Mutational analysis of a minibinder against a DUF2922 domain-containing protein

The binder covers a mixed surface on its target, a DUF2922 domain-containing protein from Bacillota. Part of this surface is a largely hydrophobic patch formed by a helix and the loop that follows it. Beside the patch, a strand runs into a charged loop, and both offer backbone groups for hydrogen bonding.

Target sequence: MDVVRTLELRFANEAGRTVTIRVAEPRENLTAAEIEAAMNAIVDADVFISAGGDLVEPVGARLVAREVTEYEFGA

Starting sequence of the 91-residue minibinder: MKLVKSAENLFKAFVKVFKIDEKVYKELEKLAKKFIKLAEKLAKKNPEKAEKVVKAYMRYLIAAMEGKISEKDFKKLAKKLIEEMEKELKQ

Structure prediction before any mutation:
């Protein structure tokens, strides 16, 4: 509950710029091969809009975990 | 049609990378099979309409991956696309 995980999928577009699609609630224990296959499916779908043109290829991915602790004062 | 194959592969990618409850997964898989079957039929009758519907489906999948729409909303939107295709096939 206190940890939010996001899988960042990084692509190059036609302009050569990096575009990131952030997967909310990613599965645990994903392999690099599974992630790359999903990224290739996204490129092949050719429906993502970016300012620099179509997505061309995967360039990387990372799993980001963010932990939030809230402190409350008084009532 | 290659676009329908892309949609099938994108659905597989979605269920692979996105954490989905088993019961919800089974519902979405059943819907995806129905969607693909109808999309293949529509592509033969009205390829331009099929393209629009299949691209909308794929955009909904990406939005669901990003958490911009819920799995419940994705299911509702996919059902509307299925209904649209069913109407087109009856004409």
């Amino acid at each position: 509950m206190d940890v939010v995980r996001t899988l960042e999928l990084r692509f190059a577009n036609e302009a050569g710029r990096t575009v990131t699609i952030r997967v909310a609630e990613p599965r645990e224990n994903l392999t690099a091969a599974e992630i790359e296959a999903a990224m290739n499916a996204i490129v092949d779908a050719d429906v993502f809009i970016s300012a620099g043109g179509d997505l061309v290829e995967p360039v990387g991915a990372r799993l980001v975990a963010r932990e939030v602790t809230e402190y409350e004062f008084g009532a | 049609m290659k676009l329908v194959k892309s949609a099938e592969n994108l659905f597989k990618a979605f269920v692979k990378v996105f954490k989905i409850d088993e019961k919800v997964y089974k519902e979405l898989e059943k819907l995806a099979k129905k969607f693909i079957k109808l999309a293949e039929k529509l592509a033969k009758k009205n390829p331009e309409k099929a393209e629009k519907v299949v691209k909308a489906y794929m955009r909904y999948l990406i939005a669901a991956m990003e958490g911009k729409i819920s799995e419940k909303d994705f299911k509702k939107l996919a059902k509307k696309l299925i209904e649209e295709m069913e109407k087109e096939l009856k004409q």

In the starting design, binder helix 1 lies against the target helix, the loop after it pairs with the backbone of target Glu25, and helix 3 reaches target Ile21, Ala24, Ala45 and Val47. All structures and binding outcomes described here are computed predictions, not measurements. Each round mutates the best design so far, called the reference, and is compared with it.

1. Leu10Tyr/Met65Ile alters two binder helices at once. Leu10, in helix 1, rests on target Ala41 and Ile42, while Met65, in helix 3, shares a backbone hydrogen bond with target Ala24. The double mutant scores far below the starting design and is discarded. No reliable bound arrangement is predicted, so its contacts cannot be described. Tyrosine may be too bulky for the leucine site, or β-branched isoleucine may disturb the backbone at position 65, but the two effects cannot be separated.

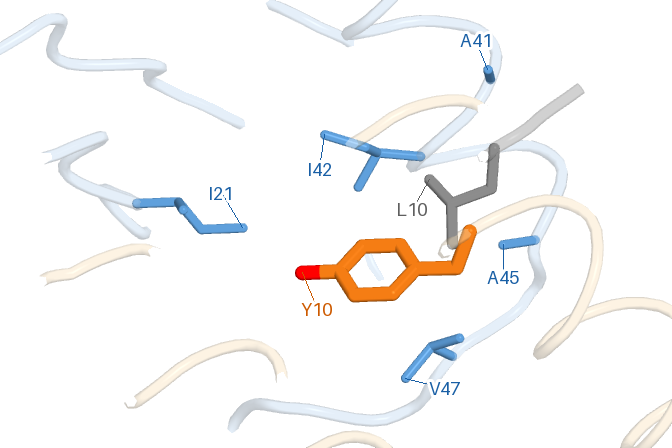
Leu10Tyr with target Ile21, Ala41, Ile42, Ala45 and Val47, showing the old side chain in gray, the new one in orange and target residues in blue. Throughout, dashed lines are the polar contacts of just the one model drawn; the text follows the consensus of the predictions, so the two can differ.

2. Asn9Asp places a negative charge in helix 1, where the asparagine only grazes target Ala41. The predicted effect is neutral, and Asn9 stays. Aspartate makes the same marginal contact, which suggests that the position is too peripheral for this change to matter.

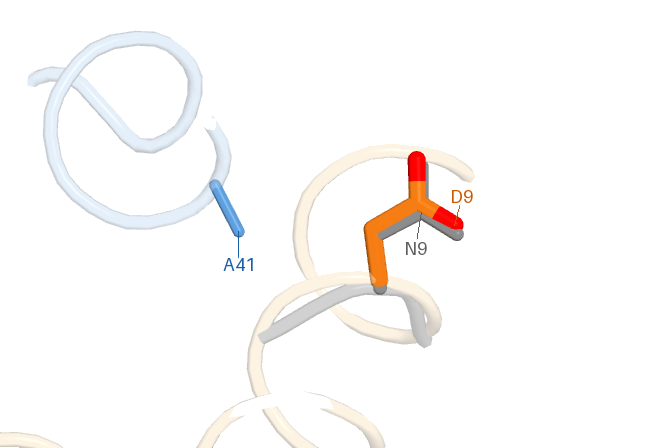
Asn9Asp beside target Ala41.

3. Lys19Pro changes a binder loop residue that lies against target Arg27 and forms a main-chain hydrogen bond with target Glu25. The mutation is computed to be strongly unfavorable and is not kept. Proline touches target Glu25, Pro26 and Arg27, but the hydrogen bond disappears, as do the contacts of binder Val17 with target Leu30 and binder Phe18 with target Ala24. Proline has no amide hydrogen to donate and restricts backbone geometry, so it probably both breaks the pairing and displaces its neighbors.

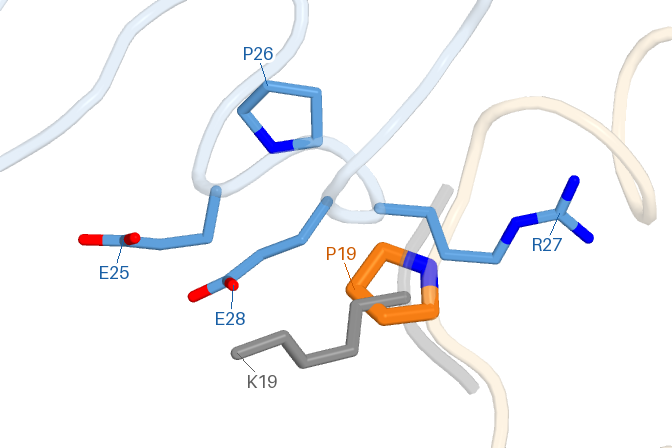
Lys19Pro with the target loop from Glu25 to Glu28.

4. Ser6Gln lengthens a helix 1 side chain that scarcely reaches target Asp44 and Ala45. The variant scores about level with the reference, which is retained. Glutamine lies against Asp44 and hydrogen bonds to its backbone, and binder Met65 gains contact with target Val23. However, the salt bridge between binder Lys16 and target Glu34 is lost, so the gains and losses may cancel.

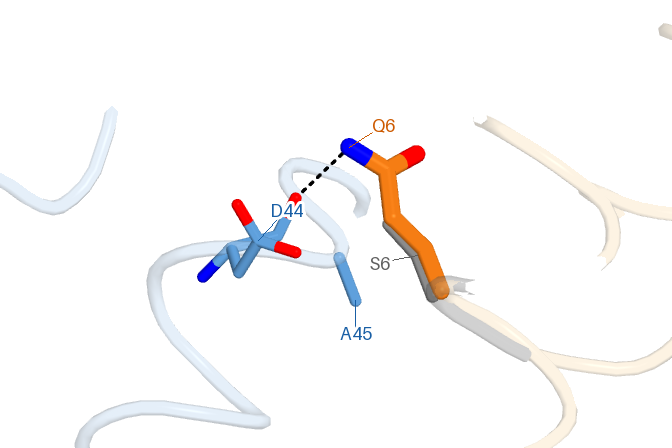
Ser6Gln next to target Asp44 and Ala45.

5. Lys19Ala removes most of the loop side chain that rests on target Arg27, at the residue paired with target Glu25. No appreciable change is predicted, and the reference stands. Alanine keeps both the backbone hydrogen bond and the Arg27 contact. Set against the proline result, this implies that position 19 contributes mainly through its backbone.

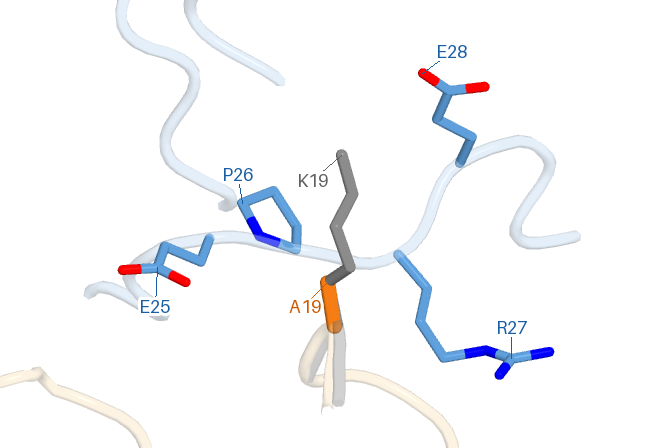
Lys19Ala with target Glu25, Pro26, Arg27 and Glu28.

6. Phe18Lys replaces an aromatic ring in the binder loop that lies over target Ala24 and Glu25. The mutant is superior by the score and becomes the reference. Lys18 contacts target Val23 and Ala24 and hydrogen bonds to the Ala24 backbone, while binder Lys16 gains contact with target Leu30. Lysine probably suits this strand because its methylene groups can cover small hydrophobic residues while its amine satisfies a backbone carbonyl, which a phenyl ring cannot do.

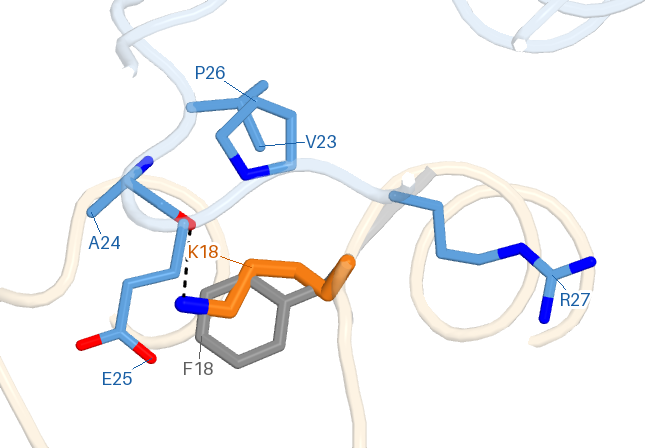
Phe18Lys with the target segment from Val23 to Arg27.

7. Ile62Phe, made on the design carrying Lys18, enlarges a helix 3 residue seated on target Ile42 and Phe48. The computed effect is negligible, so Ile62 remains. Phenylalanine touches target Ile42, Ala45 and Ile49, and the surrounding contacts rearrange: binder Leu3, Ser6 and Lys55 meet target Phe48, whereas binder Lys55, Met58 and Arg59 leave target Val47. The patch appears to accommodate the ring by exchanging one set of contacts for a comparable one.

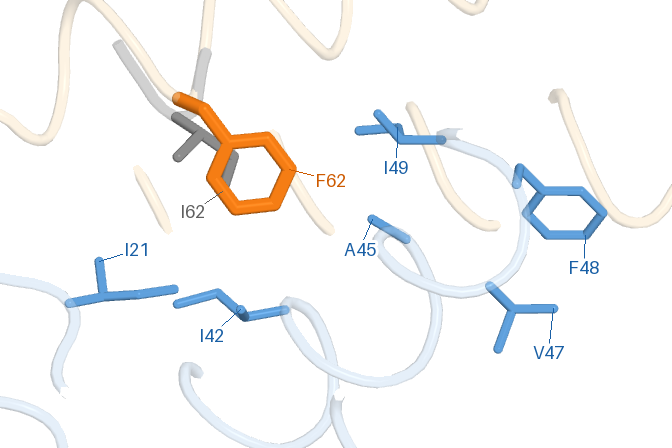
Ile62Phe among target Ile21, Ile42, Ala45, Val47, Phe48 and Ile49.

8. Lys19Leu puts a hydrophobic residue in place of the lysine that contacts target Glu25 and Arg27. It scores much the same as the reference and is not adopted. Leucine preserves the backbone bond to Glu25 but no longer rests on Arg27, while the backbone of binder Lys18 gains a hydrogen bond to that arginine. Again the main chain seems to matter more than the side chain at position 19.

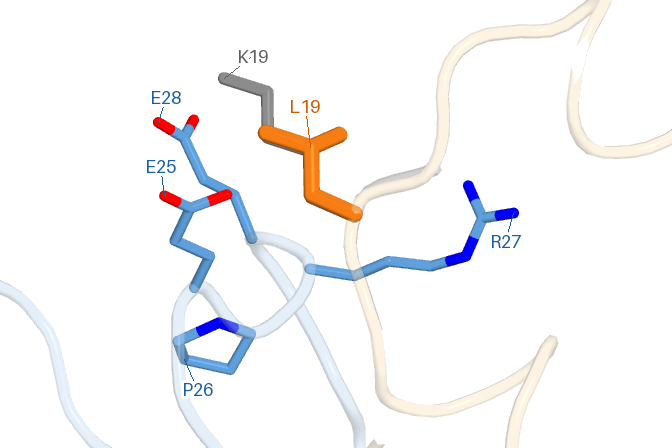
Lys19Leu alongside target Glu25 through Glu28.

9. Val15Leu/Lys16Thr changes adjacent residues near the end of helix 1. Val15 only brushes target Arg27. Lys16 hydrogen bonds to that arginine through its backbone, brings a like charge close to it, lies against target Leu30 and Glu34, and forms a salt bridge with Glu34. The pair is computed to be neutral and is set aside. Leu15 makes no persistent target contact, and Thr16 keeps the backbone bond and the Glu34 packing without the salt bridge or Leu30 contact. Relief of repulsion from Arg27 may compensate for these losses.

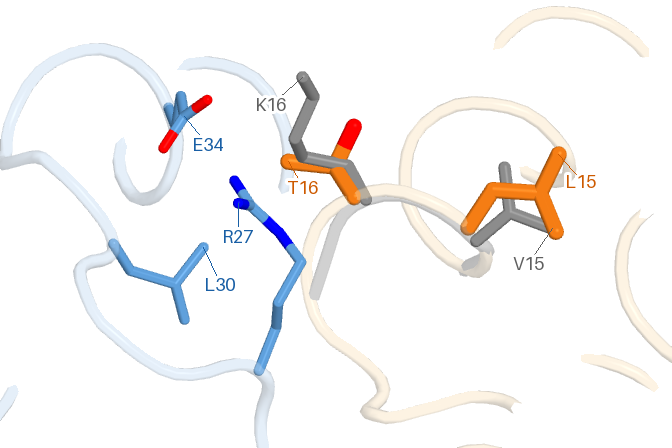
Val15Leu/Lys16Thr with target Arg27, Leu30 and Glu34.

10. Lys18Arg exchanges one basic residue for another where the binder loop covers target Val23 and Ala24 and bonds to the Ala24 backbone. The two designs are about equal by the score, and Lys18 is kept. Arginine reproduces these interactions, consistent with a site that accepts a long side chain ending in a hydrogen bond donor.

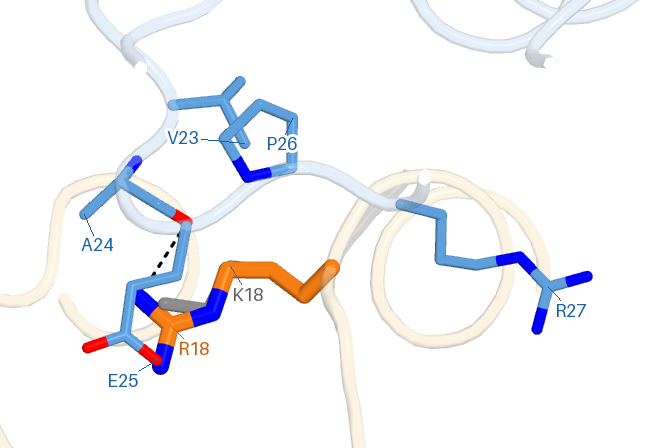
Lys18Arg with target Val23, Ala24, Glu25, Pro26 and Arg27.

11. Lys16Thr, now alone, shortens the binder residue that contacts target Arg27, Leu30 and Glu34. The prediction is essentially unchanged, as is the reference. Threonine again retains the backbone bond to Arg27 and rests on Glu34, giving up the salt bridge, the Leu30 contact and the close approach of like charges. The lysine side chain therefore seems to offer little net advantage, and comparison with round 9 suggests that Val15Leu is also neutral.

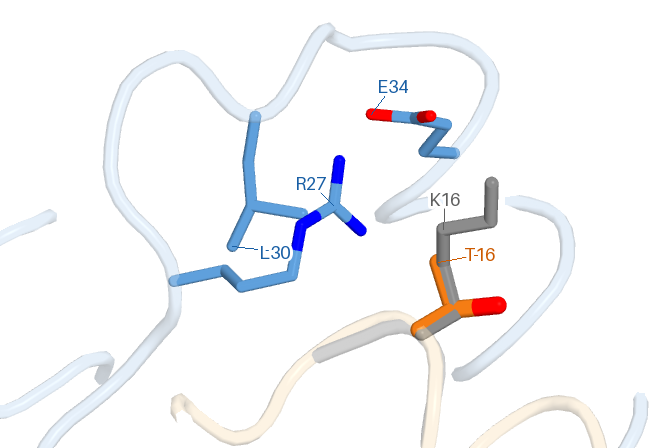
Lys16Thr near target Arg27, Leu30 and Glu34.

12. Ile62Trp introduces an indole ring where binder isoleucine meets target Ile42 and Phe48. The predicted effect is strongly negative, and the mutation is dropped. Tryptophan keeps both partners and adds target Ile21, while binder Lys16, Val17 and Met65 gain contacts with target Ala37, Leu7 and Val23, respectively. Yet binder Leu10 loses target Ile42, and Lys16 loses both target Leu30 and its salt bridge to Glu34. Since phenylalanine is tolerated, the larger ring probably exceeds the available space and shifts helix 1. New contacts need not mean a better fit.

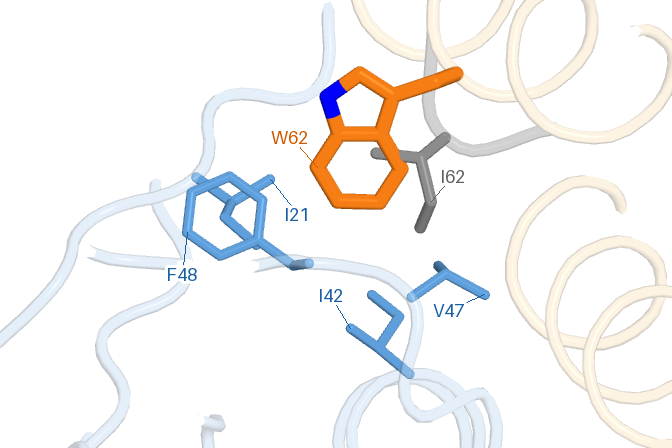
Ile62Trp among target Ile21, Ile42, Val47 and Phe48.

13. Lys18Arg/Ile62Glu alters both the loop residue over target Val23 and Ala24 and the helix 3 residue against target Ile42 and Phe48. This variant is inferior by the score and is not carried forward. Arg18 keeps the contacts of lysine, Glu62 retains Phe48 but loses Ile42, and binder Met65 gains target Val23. Because Lys18Arg alone is neutral, Ile62Glu is the likely cause, plausibly through the cost of removing water from a carboxylate on a hydrophobic patch.

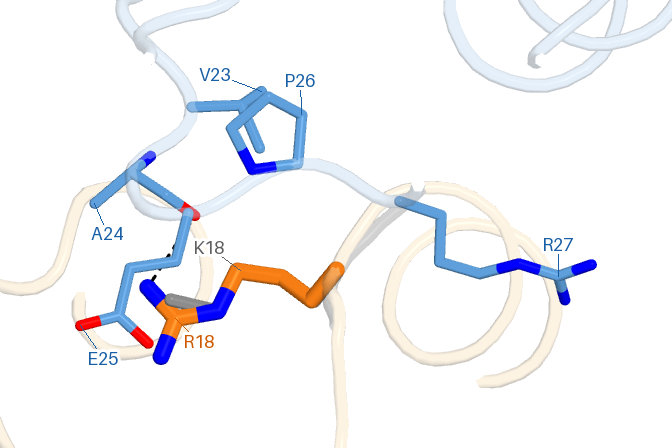
The Lys18Arg mutation with target Val23 through Arg27.

14. Ser6Asn/Glu66Gln introduces two amides. In helix 1, Ser6 makes only glancing contact with target Asp44 and Ala45, and in helix 3, Glu66 lies on target Ile21. The combination is computed to be favorable and becomes the reference, with Lys18 retained. Asn6 rests on Asp44 and hydrogen bonds to its backbone, Gln66 stays on Ile21, and binder Leu10 gains contact with target Ala41. The new bond may help, as may removing a charge beside a hydrophobic residue. Neither mutation is tested alone, however, and the same Asp44 contacts bring no net gain with glutamine in round 4.

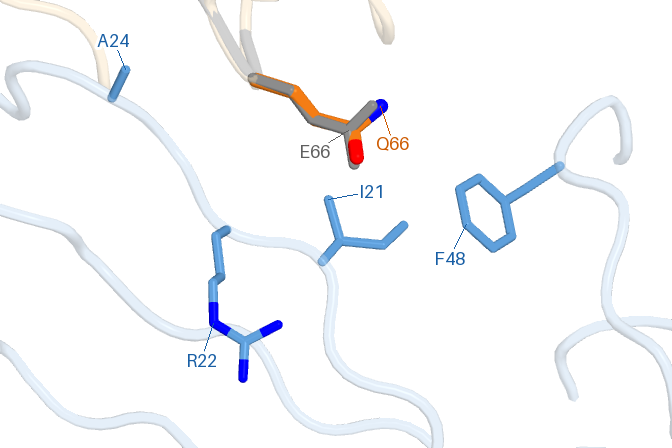
Glu66Gln with target Ile21, Arg22, Ala24 and Phe48.

15. Lys16Thr is applied to this new reference, in which the lysine still bonds to target Arg27 through its backbone, touches target Leu30 and forms a salt bridge with target Glu34. The effect is predicted to be neutral, and Lys16 stays. Threonine keeps the backbone bond and Glu34 packing, while binder Lys18 gains packing against target Ala24 and binder Val17 loses Leu30. The salt bridge appears dispensable in this background too.

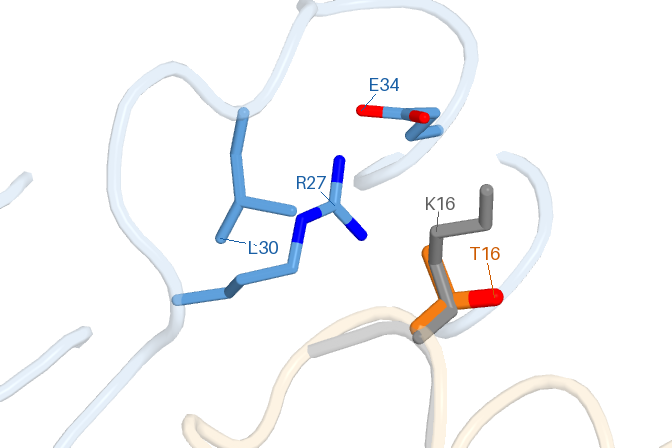
Lys16Thr shown with target Arg27, Leu30 and Glu34.

16. Val54Ala trims a helix 3 residue that has no lasting contact with the target. The mutant scores on a par with the reference and is not adopted. Alanine likewise stays clear of the target, which probably explains the lack of effect.

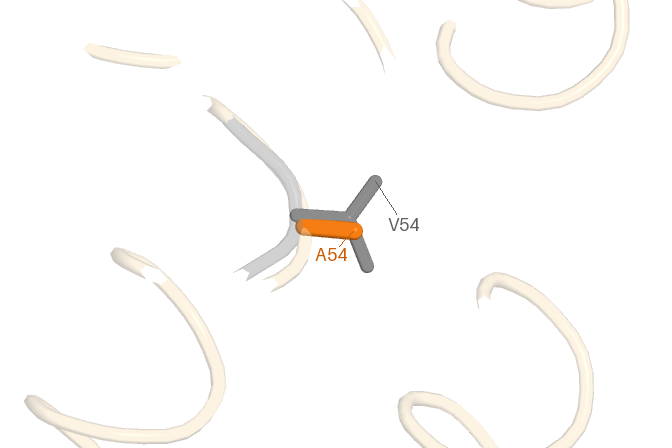
Val54Ala, with no target residue near enough to be drawn.

The best design overall is the reference from round 14, Ser6Asn/Phe18Lys/Glu66Gln. It scores above the starting design, and its interface is predicted with confidence.

Final sequence: MKLVKNAENLFKAFVKVKKIDEKVYKELEKLAKKFIKLAEKLAKKNPEKAEKVVKAYMRYLIAAMQGKISEKDFKKLAKKLIEEMEKELKQ

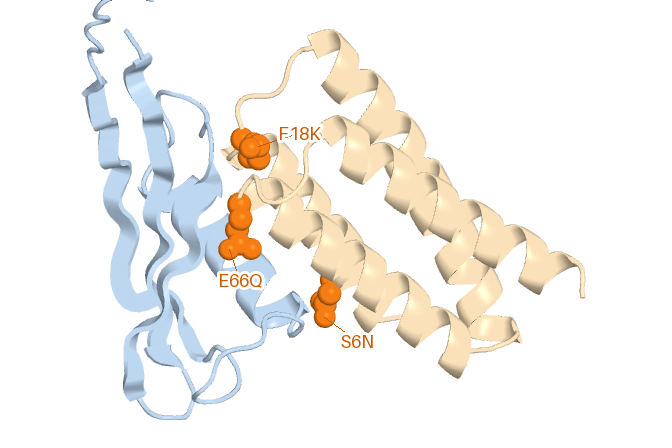
The whole final complex, with the target in pale blue, the binder in pale orange and the side chains that differ from the start as orange spheres.

The predictions favor a binder that pairs with the exposed backbone of the target's strand and loop. Binder Val17, Lys19 and Met65 make main-chain hydrogen bonds with target Arg27, Glu25 and Ala24, respectively. At binder position 18, a long donor such as lysine or arginine, able to reach the Ala24 backbone, is preferred to phenylalanine. Position 19 accepts lysine, alanine or leucine, and position 16 accepts lysine or threonine, all of which preserve the backbone bonds.

On the hydrophobic patch, the predictions favor nonpolar side chains of moderate size. Binder Leu10, Ala13 and Met58 cover target Ala38, Ala41, Ile42, Ala45 and Val47, and either isoleucine or phenylalanine serves at binder position 62. The neutral amides Asn6 and Gln66, against target Asp44 and Ile21, are favored as a pair. The changes predicted to weaken binding, and so best avoided, are proline at position 19, tryptophan or probably glutamate at position 62, and the combination Leu10Tyr/Met65Ile.